# Interface edits in a minibinder against a bacterial acylphosphatase

Target, a bacterial acylphosphatase: MFARKSRDEVEGGGAAASDAAGGDTRRIHVRFVGQVQGVGFRWTSQRVAFDLGLTGWVRNEPDGSVSMELQGPSEAVATFFTRLLESYRRFPISYTIDSKEDIPPMPGETEFSVRF

Starting minibinder, 74 residues: QVGEKILVFESKDIIDSDKFIEFLNKEYASKLPKGTIVRARVIHKGKILSEYQLRVDEKGELKLLRLFQRLLPQ

Computed backbone of the complex, before any changes:
């Protein structure tokens, strides 16, 4: 069975300044391996997170991977991944999400920062 | 019997990974023994856009181990 993920109800909106921030805040820790350093990955992640109203951080690791924590409404967290991949349409990269784990949300976080 | 199952899906669009895993759980998880490794490949024009590696856990649910993704060149 082939699955197609086209629906007229697919969320198109970034939730900038969402009043519905209570109730479904999700935080994840993600590890990216592959073509993720030297390709603008951290600043691209920051831009996409900012556009979607997400908070957290991203960091290059010494082993060539990228670590990230990402927090916000569940739908915006999901949209982050599609938007991140789409941002590389003109210069395609490939990577593996080597881990993705739900972790407790951090109350009061207001930014998505690049860590060093 | 407990082993590896390969599923192939066609789509030209980027797929919401959480919703796709939810779909895989609904359609396949109950039909597979615990411990089964599932590789769900999303392809377009014969080329892999993404590959989900999942395992049926102790509760009988498919849990993501790794997700390979790319966009194909224009």
């Amino acid at each position: 069975m082939f699955a197609r993920k086209s629906r007229d109800e697919v969320e198109g909106g970034g939730a900038a300044a969402s009043d519905a921030a209570g109730g479904d805040t999700r935080r994840i820790h993600v590890r990216f391996v592959g073509q993720v350093q030297g390709v603008g990955f951290r600043w691209t992640s920051q831009r996409v997170a900012f556009d979607l109203g997400l908070t957290g951080w991203v960091r290059n690791e010494p082993d060539g991977s990228v670590s990230m924590e990402l927090q916000g409404p569940s739908e915006a967290v999901a949209t982050f991944f599609t938007r991140l991949l789409e941002s590389y349409r003109r210069f395609p990269i490939s990577y593996t999400i080597d881990s993705k784990e739900d972790i407790p949300p951090m109350p009061g976080e207001t930014e998505f920062s690049v860590r060093f | 019997q407990v082993g590896e199952k390969i599923l192939v899906f066609e789509s030209k669009d980027i797929i919401d990974s959480d919703k796709f895993i939810e779909f895989l759980n609904k359609e396949y998880a109950s039909k597979l023994p615990k411990g089964t490794i599932v590789r769900a490949r999303v392809i377009h024009k014969g080329k892999i856009l993404s590959e989900y590696q999942l395992r049926v856990d102790e509760k009988g649910e498919l849990k993501l181990l790794r997700l390979f993704q790319r966009l194909l060149p224009q």

The site spans a target strand running through S94 to K100, the neighbouring helix bearing T82, L85 and E86, and the loop between them. The binder's fourth strand pairs with the target strand through backbone hydrogen bonds, its loops rest against the helix, and its first helix reaches target R26 and K100.

All structures are computed, and every verdict on binding comes from a prediction rather than a measurement. Each trial edits the template, the best binder so far.

## 1. I15E

I15E puts an acid in place of a binder loop isoleucine that grazes target T82. The edit is expected to weaken binding and is not kept. E15 lightly touches target A78 and T82, and the binder shifts: its D16 settles against target A78, while its I14 loses target T82 and E86. That disturbance of I14 may account for the cost.

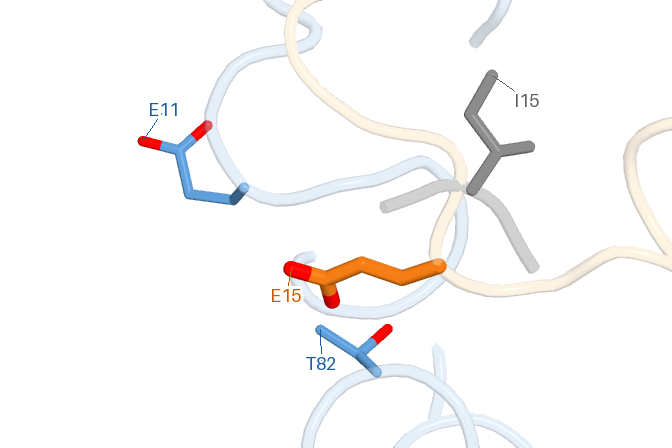
I15E near target E11 and T82, with the old side chain gray, the new one orange and target residues blue. Throughout, dashed lines are the polar contacts of just the one model drawn; a bond that most other predictions lack is treated as absent in the text.

## 2. I14Q

I14Q replaces the loop isoleucine that lies against target T82, L85 and E86. Against the target, the variant is predicted to perform far worse than the template. It has no reliable placement, so its contacts are unknown. A polar amide is probably a poor substitute for hydrocarbon beside target L85.

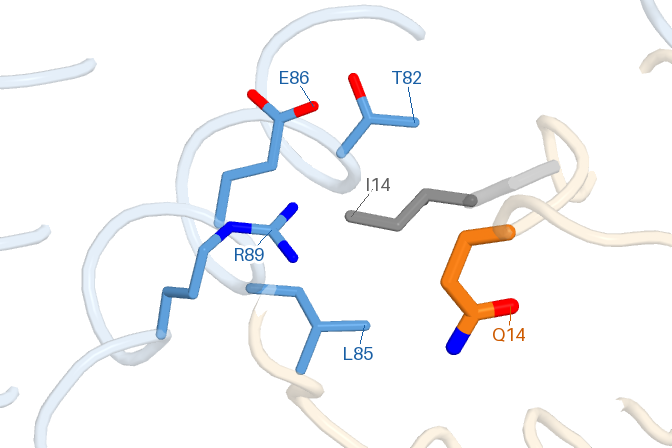
I14Q with target T82, L85, E86 and R89.

## 3. F20Y, F23L, L65V, L67F

Binder F20 and F23, in the first helix, make no lasting target contact, and L65 brushes target I97 and D98. Binder L67 meets target I97 through both packing and backbone hydrogen bonding. In the variant, the modelled bond with the target is far weaker than in the template, and no dependable pose emerges. A ring at position 67 may crowd the strand pairing, although the edits cannot be separated.

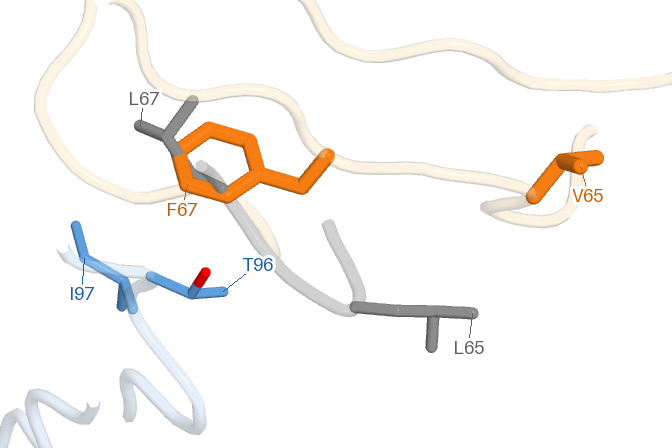
L67F and L65V with target T96 and I97.

## 4. D18E, L67Y, Q69M, R70A

Binder D18 forms salt bridges with target R26 and K100. On the pairing strand, L67 contacts target I97, Q69 contacts target L85 and Y95, and R70 contacts target S94. The combined change is predicted to hurt binding severely, leaving the pose unresolved. Methionine lacks glutamine's hydrogen-bonding amide and alanine offers little packing surface, but any of the edits could contribute.

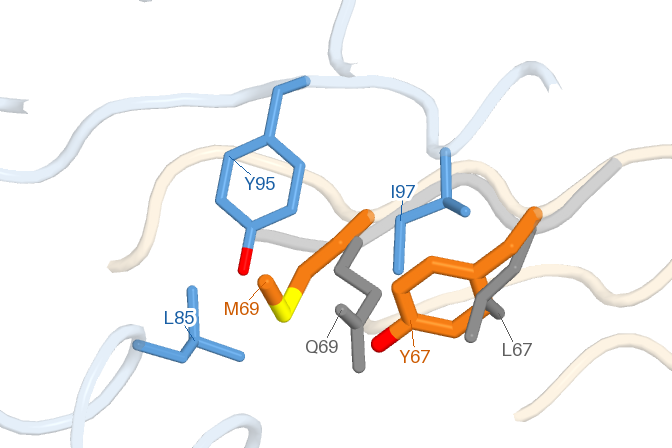
Q69M and L67Y with target L85, Y95 and I97.

## 5. D57N

D57N neutralizes an aspartate in the binder's third strand that has no consistent target contact. Predicted engagement of the target persists essentially unchanged, and the template is retained. The pose shifts, but N57 also stays off the interface, which likely explains why its charge matters little.

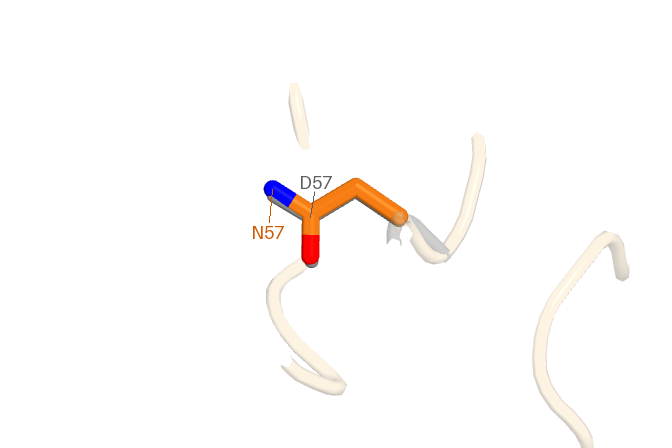
D57N, with no target residue close enough to draw.

## 6. F68R

F68R replaces a ring on the pairing strand that rests on target S94. In the prediction, the edit makes the binder bind the target far worse, with no trustworthy pose. A flexible, charged arginine probably cannot reproduce the broad aromatic face that phenylalanine presents to the target strand.

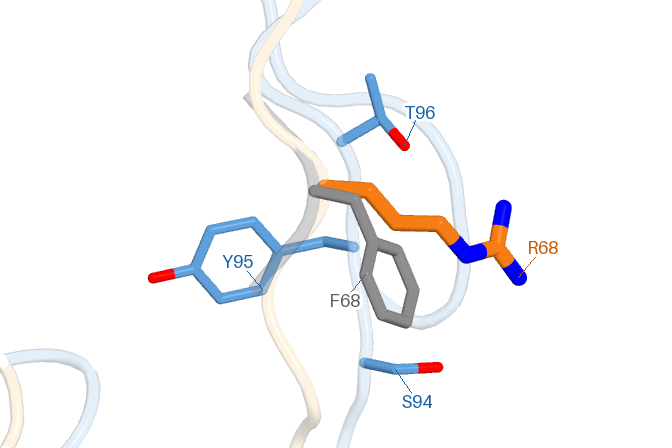
F68R with target S94, Y95 and T96.

## 7. I15Y, S17Y, D18Q, F20W

Binder I15 and S17 skim target T82 and K100, respectively. Binder D18 pairs with target R26 and K100, while binder F20 has no stable target partner. Together the edits are expected to weaken binding greatly, and the variant cannot be placed with confidence. Loss of the charge at position 18 is a plausible cause, as is the added aromatic bulk around it.

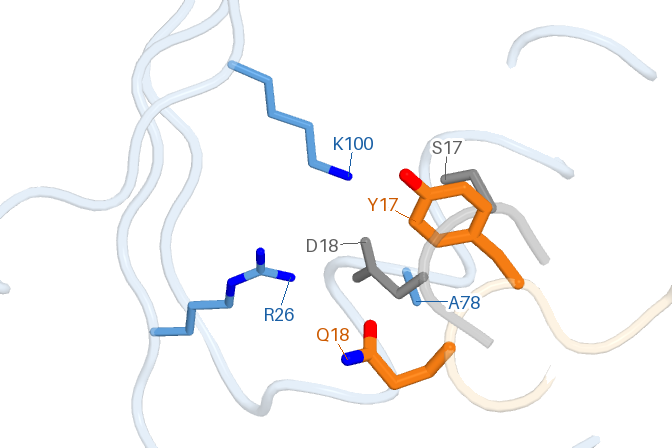
D18Q and S17Y with target R26, A78 and K100.

## 8. K19Y

K19Y changes a lysine in the binder's first helix that makes no sustained target contact. The variant is computed to perform far worse against the target than the template, and its position is uncertain. The contacts do not explain this loss.

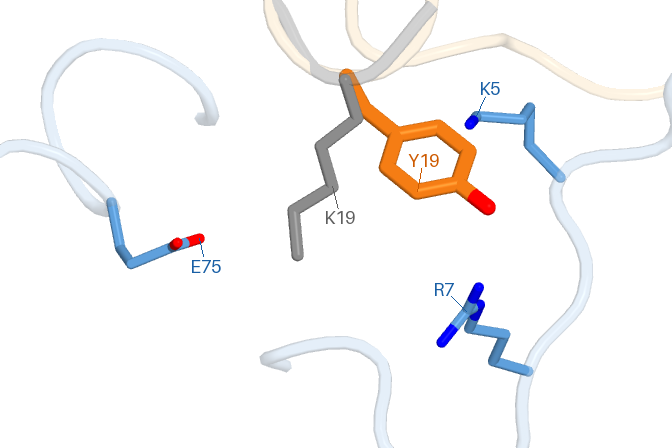
K19Y with target K5, R7 and E75.

## 9. D16N, F23Y, R70W, Q74I

Binder R70 lies against target S94, D16 grazes target A78 and T82, and Q74 grazes target R89. Binder F23 has no regular target contact. In this variant, the predicted association is far weaker than in the template, with no settled pose. Tryptophan may be too large for the pairing strand, but its effect is not isolated.

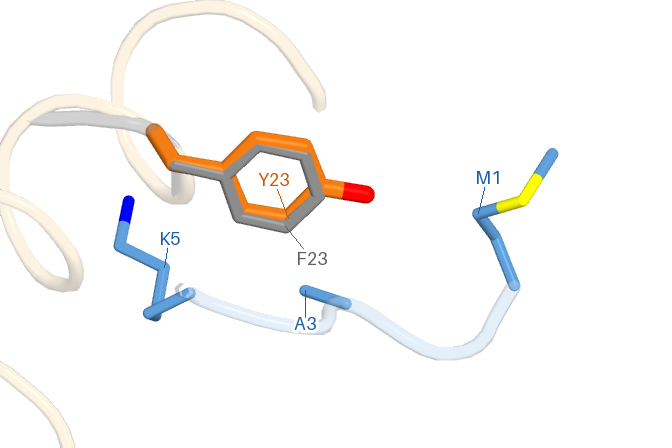
F23Y with target M1, A3 and K5.

## 10. V8F, I15P, D18L, Y28E

Binder V8 and Y28 lack steady target contacts, I15 just reaches target T82, and D18 bridges to target R26 and K100. The change is modelled to hurt binding badly, and no reliable complex results. Leucine cannot form those salt bridges and proline restricts the loop backbone; either could matter, as could the other edits.

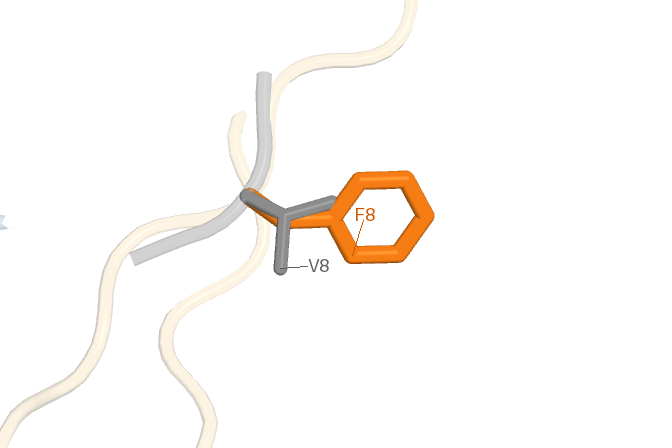
V8F, with no target residue near enough to show.

## 11. E10M, I14H, F20L, F23Y

Of the binder residues edited here, only I14 consistently touches the target, at T82, L85 and E86. Predicted engagement of the target wanes sharply, and the pose is undetermined. As in trial 2, a more polar side chain at position 14 may suit the helix surface poorly, though the accompanying edits could share responsibility.

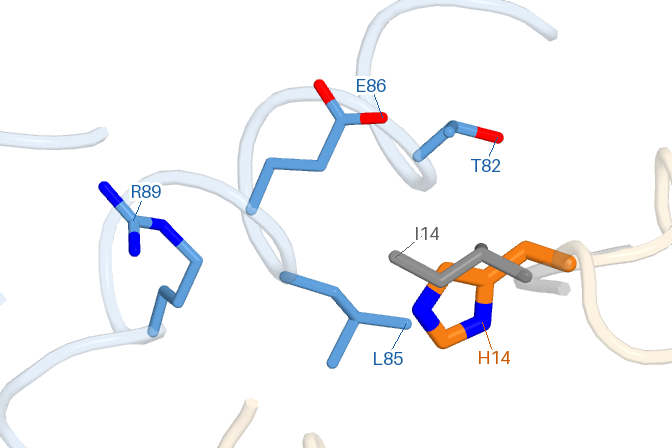
I14H with target T82, L85, E86 and R89.

## 12. R66Y

R66Y replaces an arginine that lies along target T96 and forms a salt bridge with target D98. The edit is predicted to make the binder bind far worse, with no credible placement. Both charge and shape change, so the salt bridge need not be the cause: a rigid ring may fit poorly where a flexible chain lies.

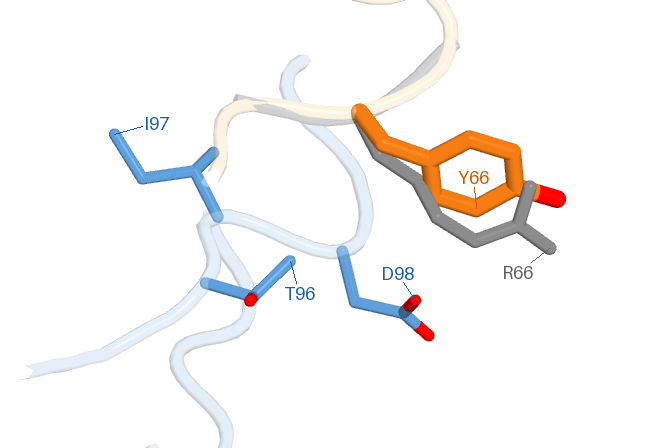
R66Y with target T96, I97 and D98.

## 13. L67I

L67I moves the branch point of a residue that packs against target I97 and hydrogen-bonds to its backbone. The edit is expected to weaken binding, and the starting design remains the template. No firm pose is obtained. Since the two side chains match in size and are both nonpolar, the position appears sensitive to shape.

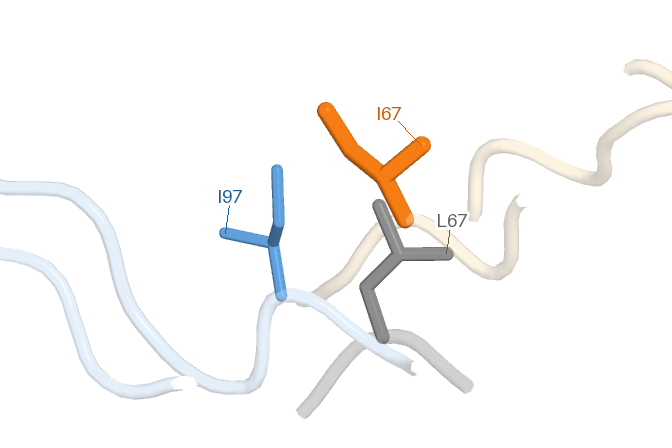
L67I with target I97.

## 14. G3K, Q53A, E61K, L71I

Binder L71, in the loop after the pairing strand, sits against target L85 and R89. Binder G3, Q53 and E61 have no persistent target contacts. Against the target, the variant is predicted to perform better than the template, and all four edits are carried forward.

I71 keeps leucine's partners and adds target Y88 and P92, while the other edited residues stay off the interface. The pose shifts, and binder R66 loses its salt bridge to target D98. Broader packing at position 71 is a plausible source of the gain, but no variant tests L71I alone.

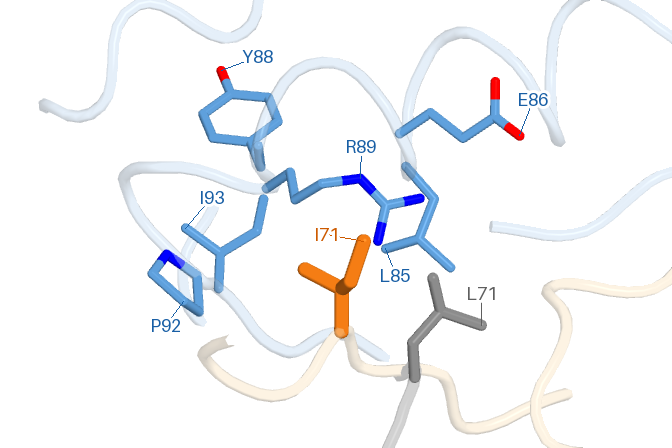
L71I with target L85, E86, Y88, R89, P92 and I93.

## 15. F68Y

F68Y adds a hydroxyl to the ring resting on target S94. In this variant, the computed bond with the target is stronger than in the template, and the edit is kept. Y68 still lies on target S94, and a shift in pose brings binder K5 near the like-charged target R4. The hydroxyl may suit this polar surface while the ring preserves packing, although no new hydrogen bond appears.

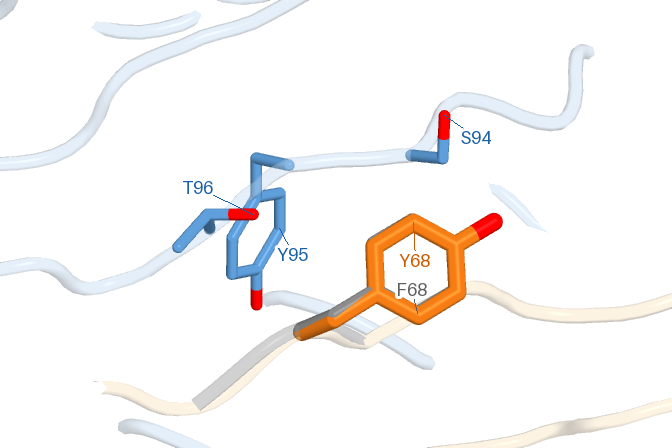
F68Y with target S94, Y95 and T96.

## 16. Y68N

Y68N exchanges the tyrosine on target S94 for a small amide. The change is predicted to hurt binding greatly, so Y68 stays. The variant has no dependable pose. Taken with F68R and F68Y, this suggests that the position needs an aromatic ring and that polarity alone is insufficient.

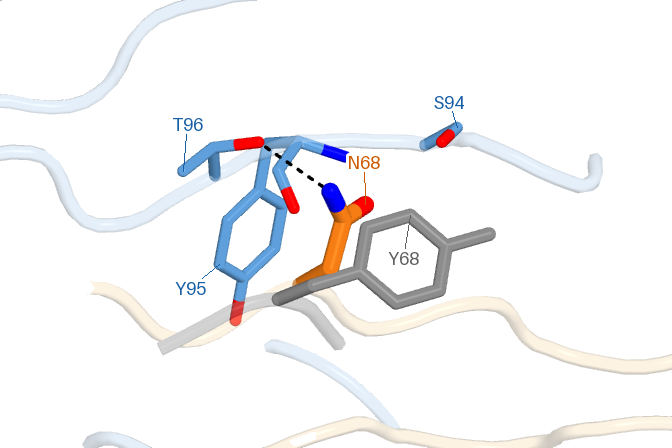
Y68N with target S94, Y95 and T96.

## 17. V8E

V8E places an acid in the binder's first strand, where valine now brushes target R4 and K5. Modelled engagement of the target intensifies, and the variant becomes the template. E8 itself makes no lasting target contact, but binder D13 gains a salt bridge with target R89, and binder K5 is no longer close to target R4. The benefit therefore seems indirect, perhaps arising from a better arrangement of charges.

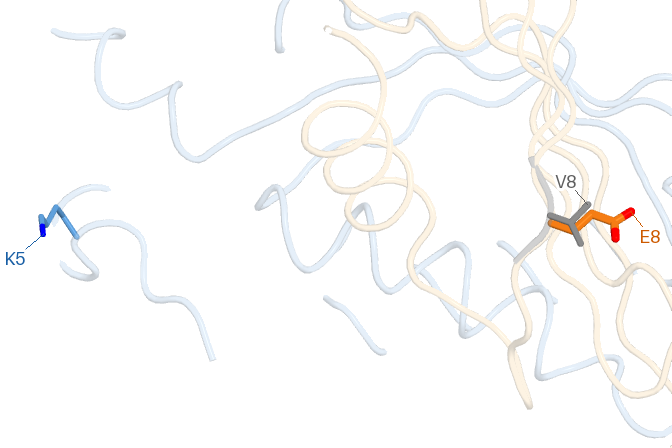
V8E with target K5.

## 18. Q69N

Q69N shortens a residue that packs against target L85 and Y95 and hydrogen-bonds to the latter, both backbone to backbone and through a further link. The edit is computed to make the binder bind far worse and is dropped. N69 retains the packing and backbone pairing but loses the additional hydrogen bond. Binder D13 also loses its bridge to target R89, and binder I71 its contact with target E86. The shorter amide probably cannot reach its partner.

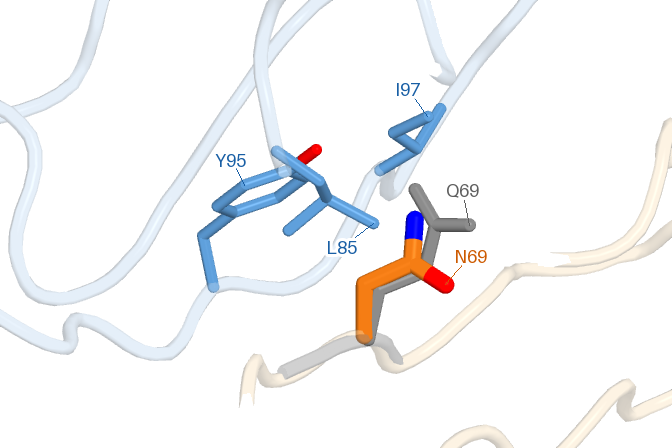
Q69N with target L85, Y95 and I97.

## 19. I15L, D18L, L67M, L72I

Binder I15 and L72 lightly touch target T82 and R89, respectively. Binder D18 bridges to target R26 and K100, and binder L67 pairs with target I97. The edits are expected to weaken binding greatly and are not kept. No reliable pose remains. Removing the acid and reshaping position 67 are both plausible causes that this trial cannot distinguish.

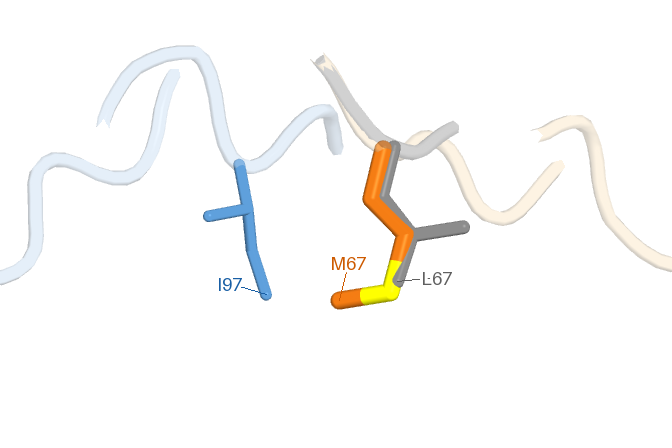
L67M with target I97.

## The final design and what the target favors

The best design is the template from trial 17, which carries G3K, V8E, Q53A, E61K, F68Y and L71I. It has a confidently modelled interface and is predicted to bind far better than the starting design.

Final sequence: QVKEKILEFESKDIIDSDKFIEFLNKEYASKLPKGTIVRARVIHKGKILSEYALRVDEKGKLKLLRLYQRILPQ

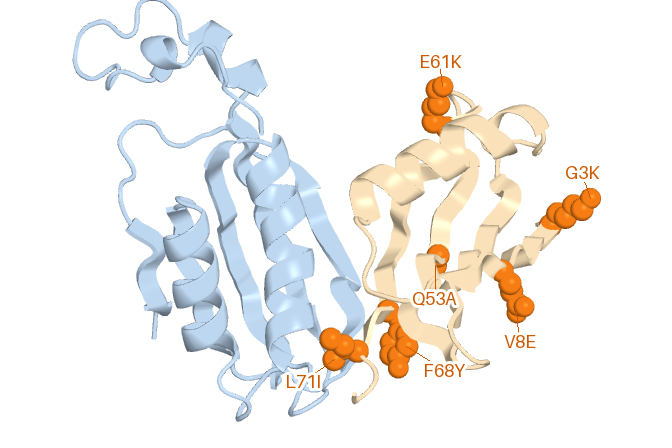
The final complex, with the target pale blue, the binder pale orange and side chains that differ from the start shown as orange spheres.

The predictions favor a binder strand that pairs with the backbone of target Y95 and I97. Along that binder strand, they prefer arginine at 66, leucine at 67, an aromatic ring at 68 (tyrosine over phenylalanine) and the full reach of glutamine at 69.

Around the strand, they favor nonpolar loop residues: binder I14 against target T82, L85 and E86, and binder I71 extending from that helix to target P92. Acids complement the basic residues at the edges, with binder D18 meeting target R26 and K100, and binder D13 meeting target R89. Support for these acids and for I71 comes from contacts or combined edits only. Glutamate at binder position 8 helps on its own, apparently indirectly.

The predictions argue against polar replacements at binder position 14, an acid at 15, tyrosine at 19 or 66, altered branching at 67, loss of the ring at 68 and a shorter amide at 69.